The surface covered by this antibody Fv was largely helical, with exposed hydrophobic side chains among charged ones and a short loop at the C terminus. It belonged to a DUF2007 domain-containing protein from Negativibacillus massiliensis. Nothing was tested at the bench: the structures and all effects on binding were computed.

Target sequence: MDLVLLCTVPDNFQAEIIVAAMKENNIPVHKRDLGNAGMLNLLRGNSSEGEEIYVPRQDFCKAQEIFQGMGF

Starting design: VH: EVQLVESGGDLVKPGGSLKLSCAASGFTFEDSIMSWVRQTPDKRLEWVATINLDGDRSYYPDTVKGRFTISRDNAKNTLYLQMSSLKSEDTAMYYCTRYGLLGPNLRLAIDYWGQGTSVTVSS VL: NIMMTQSPSSLAVSAGEKVTMNCKSSQSLSGNIFLRNNRAWYQQKPGQSPKLLIYWTSNRASGVPDRFTGSGSGTDFTLTISSVQTEDLAVYYCHQLLSFESNTFGGGTKLEIK

Backbone model:
Amino acid sequence: MDLVLLCTVPDNFQAEIIVAAMKENNIPVHKRDLGNAGMLNLLRGNSSEGEEIYVPRQDFCKAQEIFQGMGF
Amino acid sequence: EVQLVESGGDLVKPGGSLKLSCAASGFTFEDSIMSWVRQTPDKRLEWVATINLDGDRSYYPDTVKGRFTISRDNAKNTLYLQMSSLKSEDTAMYYCTRYGLLGPNLRLAIDYWGQGTSVTVSS
Amino acid sequence: NIMMTQSPSSLAVSAGEKVTMNCKSSQSLSGNIFLRNNRAWYQQKPGQSPKLLIYWTSNRASGVPDRFTGSGSGTDFTLTISSVQTEDLAVYYCHQLLSFESNTFGGGTKLEIK
């Protein structure tokens, strides 16, 4: 599956809203925590410094319309 | 039709523990952010806990942080609230709530409330 | 913590009258443009659970009559009932959702019909 970056948002609250919106529209979605991104995931810590949201390439245009309609 | 049915409310003594359940039906449970809101005897509404879709993140106000734990079992369509170190100020009706994404712009709001389950903390 | 001050705490009006209730946030909402309109109103009739009435400051939830109107500016937002009916007897709560951790209800306005 070819994943592309849809957006970057500043916190978990916005990320969860976008994740829920994509799922409601049947778009697979993956989020990635940015926090101390140079630190390894070994710590499992989530600093909530930001989130990246990825979608499949075939869904990008639809996902972008949904994202923009939400006012992000 | 969306239904949220809470259970497990009881009379408990201060320092006690209690686990509330909320059975969900009529929607895809794992696609909804879920929350608990309580109504105290003076009729004020207070947010108690929120959990994300897969249950790996949860959020609490300072008044309950460290004493309450929200959890979900998406296979059973059930939301939980584990309460410990209960105090008299925790006396309330506890509502299971669902966040919906409303309208064409997908606006987040609590769009369904259960009937509530009553918790009384008294000597 | 953000406080929501709701006024009046109660009022009684005759059927057909116009009613306005207000909520004021103790803190500015301008820090996040996406979220500053994330304000709602809930109606709780006697013996019932709260029901969503208005979301996103001014959008009526499904099935809510046209007599209910929400509006807001800055830290202030209002619910107006243009012509009160007897079935509108309820407590009305405003709600603001800025984050999972900034999730605050007003103290309620009890509406009675004379």

Binder residues are marked HC (heavy chain) or LC (light chain), and unmarked residues are the target's. Numbering is sequential along each chain, not by an antibody scheme. Each step modified the running best, initially the starting design.

## Step 1: CDR-L1 and CDR-L3

LC L35P/F100L ranked lower than the starting design. LC L35 had packed against F13, whereas proline made no steady contact. LC L100 still met F13 and E16, as the phenylalanine had. A constrained loop backbone or the loss of an aromatic ring could have been responsible.

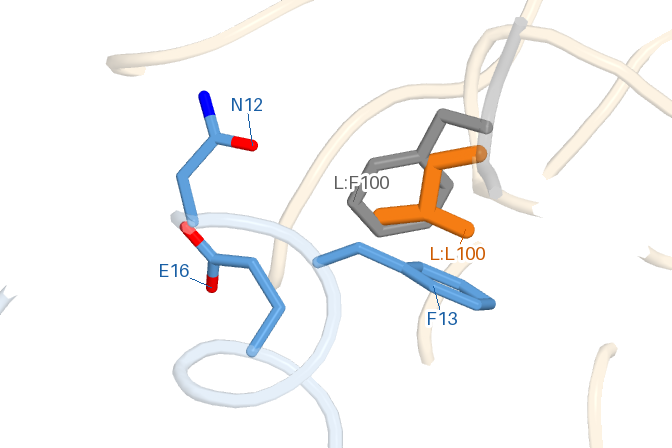
LC F100L beside N12, F13 and E16, with the old side chain gray, the new one orange and target residues blue. These views use one predicted model apiece and draw its polar contacts as dashes; the description keeps to bonds found in a majority of the models.

## Step 2: The CDR3 loops

HC L108I with LC N103S left the rank about the same, and neither was kept. HC L108 had lain against F13 and I17, while isoleucine, which branches closer to the backbone, reached only I17. Neither residue at LC 103 engaged the target steadily.

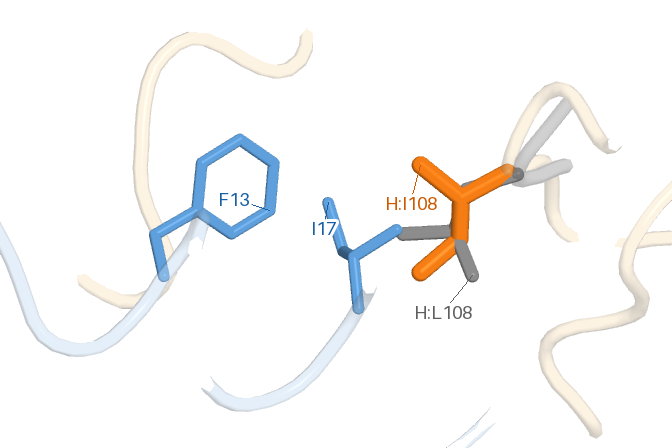
HC L108I with target F13 and I17.

## Step 3: The CDR1 loops

Combining HC D31N with LC F34Y gave a design that ranked higher and became the running best. HC D31 had grazed A20 and K23; asparagine also brushed E24, where a neutral amide plausibly suited better than another negative charge. The ring at LC 34 moved from G71 and F72 to I17, M70 and F72. HC R57 gained a hydrogen bond to N12, and LC I33 met G71. Either change might have supplied the benefit.

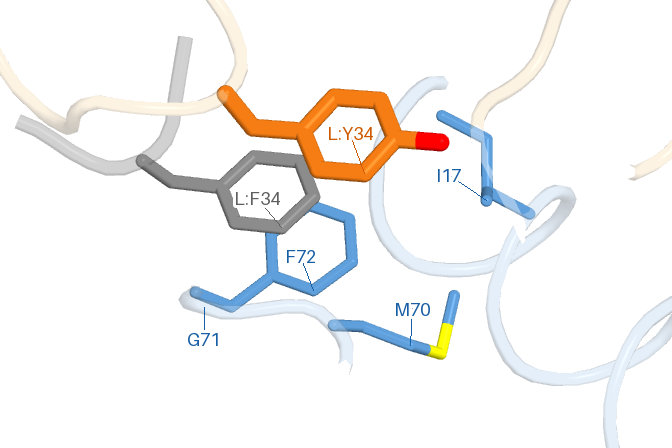
LC F34Y among target I17, M70, G71 and F72.

## Step 4: CDR-H3 and CDR-L1

HC L108I with LC Y34F ranked level with the running best and was set aside. Isoleucine again missed F13. The restored phenylalanine kept I17 and F72, exchanging M70 for Q14 and G71. The tyrosine hydroxyl thus seemed dispensable, which pointed tentatively to HC D31N as the useful change in step 3.

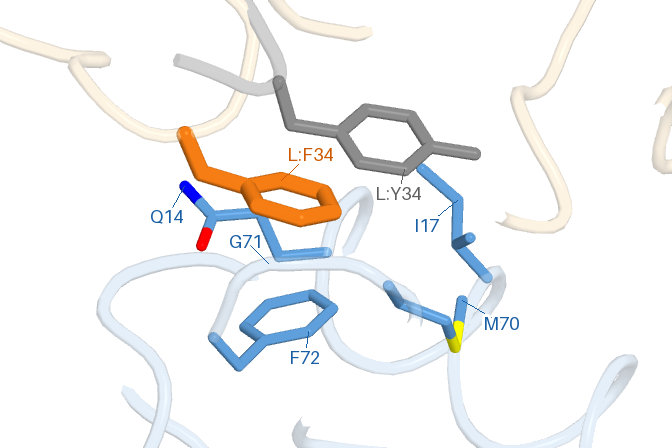
LC Y34F with target Q14, I17, M70, G71 and F72.

## Step 5: CDR-H1 and CDR-H3

HC S32H/L108F ranked higher, and both changes were carried forward. Histidine just reached E24, where serine had made no steady contact. HC F108 retained the leucine's partners, F13 and I17, and its broader ring may have filled that hydrophobic patch better, although its contribution was not isolated. The gain came despite losing the HC R57 hydrogen bond to N12 and the packing of LC I33 on G71 and LC S99 on F13.

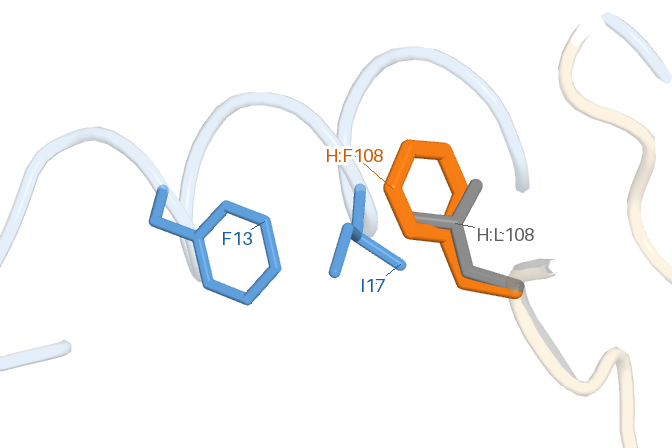
HC L108F against target F13 and I17.

## Step 6: CDR-H2 and CDR-H3

With HC L53Y/N105W, the design ranked far lower. HC L53 had rested on V19, A20 and K23, and HC N105 had hydrogen-bonded to the G69 backbone. The variant could not be placed reliably on the target, so its contacts were unknown. Large rings may have crowded one or both sites.

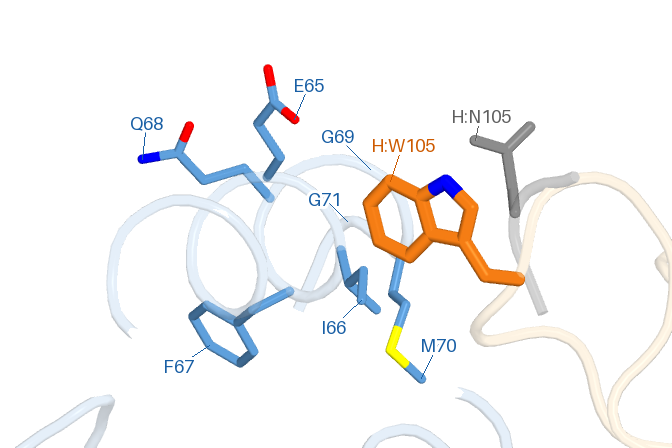
HC N105W near target G69, M70 and G71, with the variant laid onto the earlier design's pose.

## Step 7: The CDR3 loops

HC F108V with LC S99Y ranked lower. Valine kept I17 but lost F13, and the tyrosine, like the serine before it, only skimmed F13. Isoleucine at HC 108 had lost the same contact without evident cost, so the larger drop in size from phenylalanine to valine, or the added tyrosine, was a likelier cause.

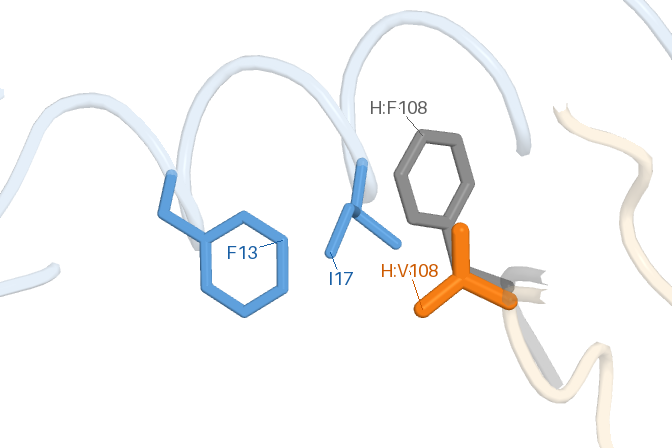
HC F108V with target F13 and I17.

## Step 8: CDR-H2 and CDR-L3

The rank hardly moved with HC Y59R and LC S99R, and neither was adopted. HC 59 traded a hydrogen bond to N12 for packing on F13, while LC R99 lightly touched D11 instead of F13. The Fv shifted, and the hydrogen bond to E16 passed from HC N52 to the HC L53 backbone. Gains and losses may have offset each other.

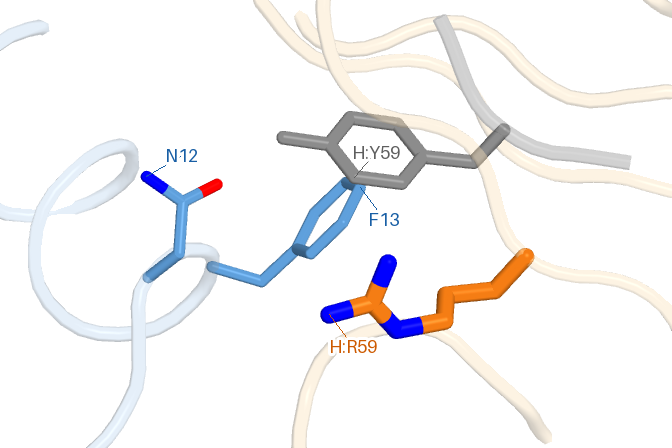
HC Y59R beside target N12 and F13.

## Step 9: CDR-H3 and CDR-L1

HC L106V paired with LC N32W ranked lower. Valine preserved the leucine's contacts with A21 and M70. LC N32 had hydrogen-bonded to Q14 and packed against F72, but tryptophan gave up both and lay on P10. HC L101 also slipped from A21 to E24, and LC Y34 lost M70. Replacing the small polar residue looked the more disruptive change, though the shorter valine may have contributed.

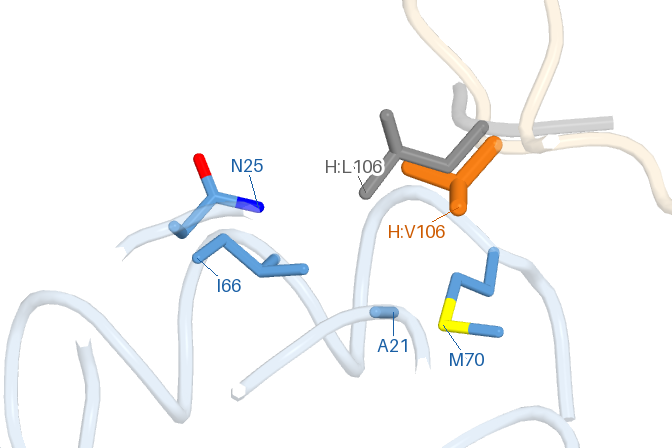
HC L106V among target A21, N25, I66 and M70.

## Step 10: CDR-L1 and CDR-L3

LC L35Q/S99M ranked about even with the running best, which stood. Glutamine lost the leucine's packing on F13 and Q14, while methionine reached D11 and F13 more fully than serine had. Either the methionine compensated or LC L35 mattered little, so its lost contact need not have explained step 1.

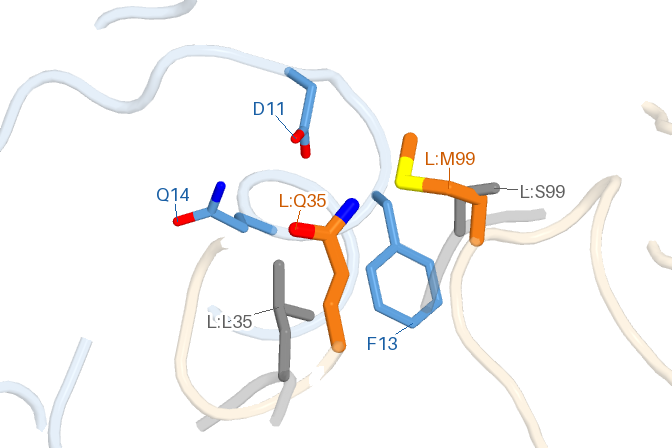
LC L35Q/S99M near target D11, F13 and Q14.

## Step 11: CDR-H2 and CDR-L3

A higher rank followed from HC N52T with LC L97I, making this the running best. Threonine stayed against E16 but gave up the asparagine's hydrogen bond. HC L53 left K23, packed on E16 and bonded to it through its backbone, so the shorter neighbor may have let the loop settle around the glutamate. A similar exchange of bonds had brought no gain in step 8, however. LC 97 remained on F13, and LC I33 regained G71.

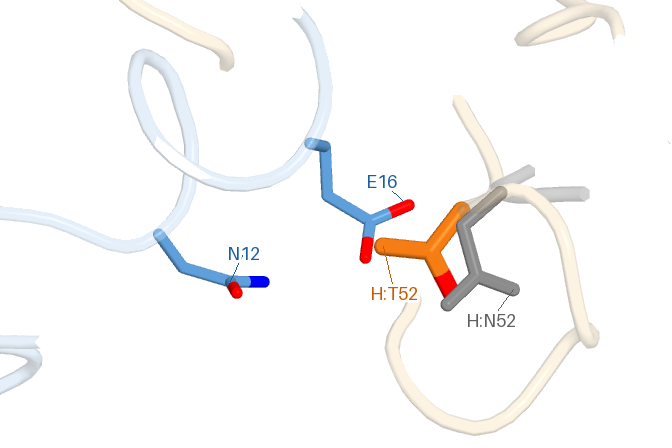
HC N52T beside target N12 and E16.

## Step 12: CDR-H2

HC L53F/Y59G ranked far lower. Phenylalanine lay on V19, A20 and K23 but lost the leucine's packing and backbone bond with E16. Glycine removed the HC Y59 hydrogen bond to N12, and the salt bridge from HC R57 to D33 disappeared. Both aromatic replacements at HC 53 had now accompanied large drops, suggesting a poor fit for rings there, although neither was tried alone.

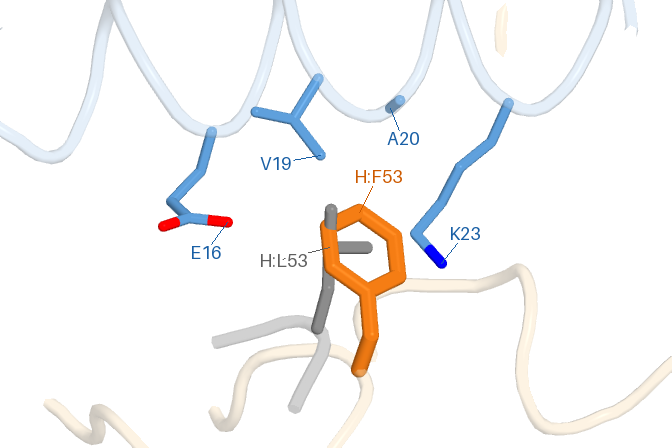
HC L53F with target E16, V19, A20 and K23.

## Step 13: CDR-H3 and CDR-L1

The design carrying HC R107I and LC N32K ranked lower. Arginine had hydrogen-bonded to the M70 backbone, whereas isoleucine, with no polar side-chain group, made no steady contact. Lysine only grazed Q14, losing the asparagine's hydrogen bond and its contact with F72. HC L106 also left A21. As in step 9, a lower rank accompanied replacement of LC N32, but either polar loss could have counted.

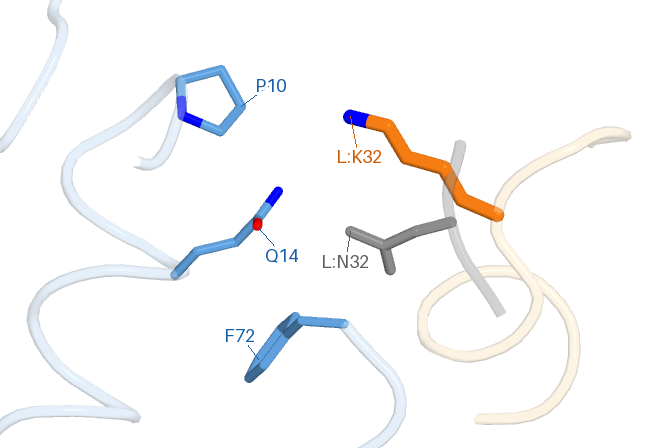
LC N32K near target P10, Q14 and F72.

## Step 14: CDR-H2

HC R57K/Y59Q also ranked lower. Lysine still packed on N12 but lacked the arginine's salt bridges to D33 and E51, perhaps because a single amine spans carboxylates less readily than a guanidinium group. Glutamine lost the tyrosine's hydrogen bond to N12. That bond had also gone in step 8 without a net penalty, so the salt bridges were the stronger suspect.

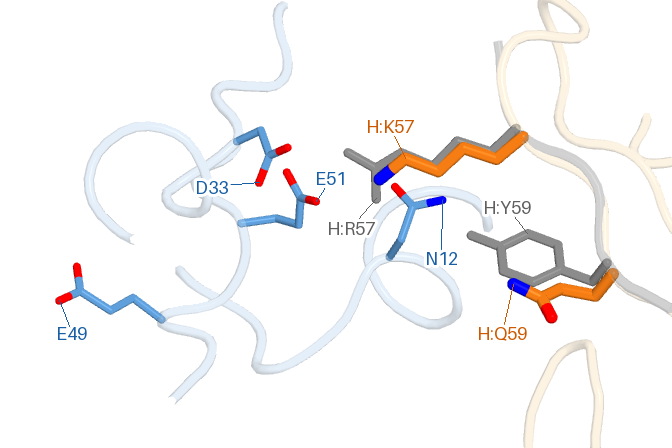
HC R57K/Y59Q with target N12, D33, E49 and E51.

## Step 15: CDR-L1 and CDR-L3

Reverting two positions with LC Y34F/I97L made little difference to the rank, and the running best was retained. LC F34 kept I17 and F72, exchanged M70 for F13 and formed a backbone hydrogen bond with G71. Leucine at LC 97 met F13 just as isoleucine had. Unless the reversions canceled out, the gains in steps 3 and 11 probably came from HC D31N and HC N52T.

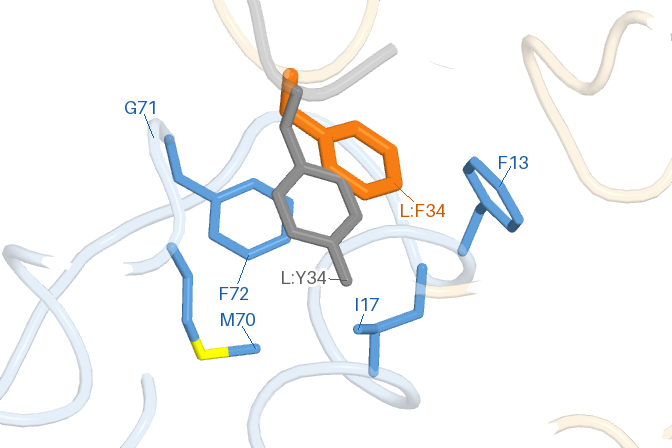
LC Y34F among target F13, I17, M70, G71 and F72.

## What the target favored

The best design overall came from step 11 and carried HC D31N/S32H/N52T/L108F and LC F34Y/L97I. It ranked far higher than the start, with a confidently predicted interface.

Final design: VH: EVQLVESGGDLVKPGGSLKLSCAASGFTFENHIMSWVRQTPDKRLEWVATITLDGDRSYYPDTVKGRFTISRDNAKNTLYLQMSSLKSEDTAMYYCTRYGLLGPNLRFAIDYWGQGTSVTVSS VL: NIMMTQSPSSLAVSAGEKVTMNCKSSQSLSGNIYLRNNRAWYQQKPGQSPKLLIYWTSNRASGVPDRFTGSGSGTDFTLTISSVQTEDLAVYYCHQILSFESNTFGGGTKLEIK

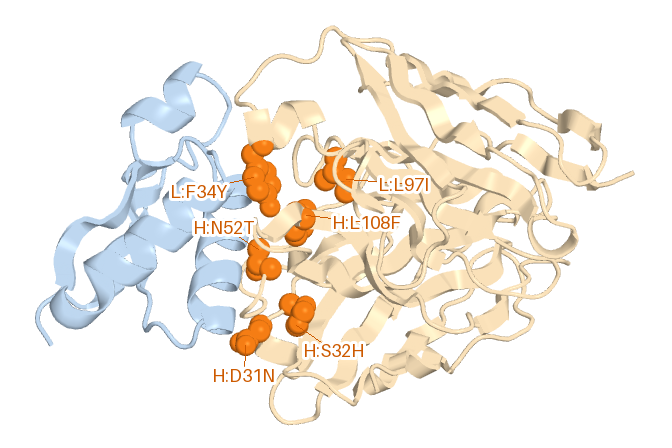
The final complex, with the target pale blue, the binder pale orange and side chains that differ from the start as orange spheres.

The predictions favored hydrophobic cover for F13 and I17, supplied by HC F108 with LC F100 and leucine or isoleucine at LC 97. Either tyrosine or phenylalanine served at LC 34, between I17 and F72. Leucines at HC 53, 101 and 106 covered the patch formed by V19, A20, A21 and M70.

Around this core, the predictions favored specific polar partners: HC R57 for D33 and E51, LC N32 for Q14, HC N105 and HC R107 for the backbone of G69 and M70, and HC Y59 for N12. A compact threonine at HC 52 beside E16 and a neutral residue at HC 31 near E24 were the likeliest refinements.

Changes to avoid, on these predictions, included rings at HC 53, tryptophan at HC 105, valine at HC 108, larger residues at LC 32 and replacement of either interface arginine. Each had been tried only alongside another change, so these warnings remained inferences.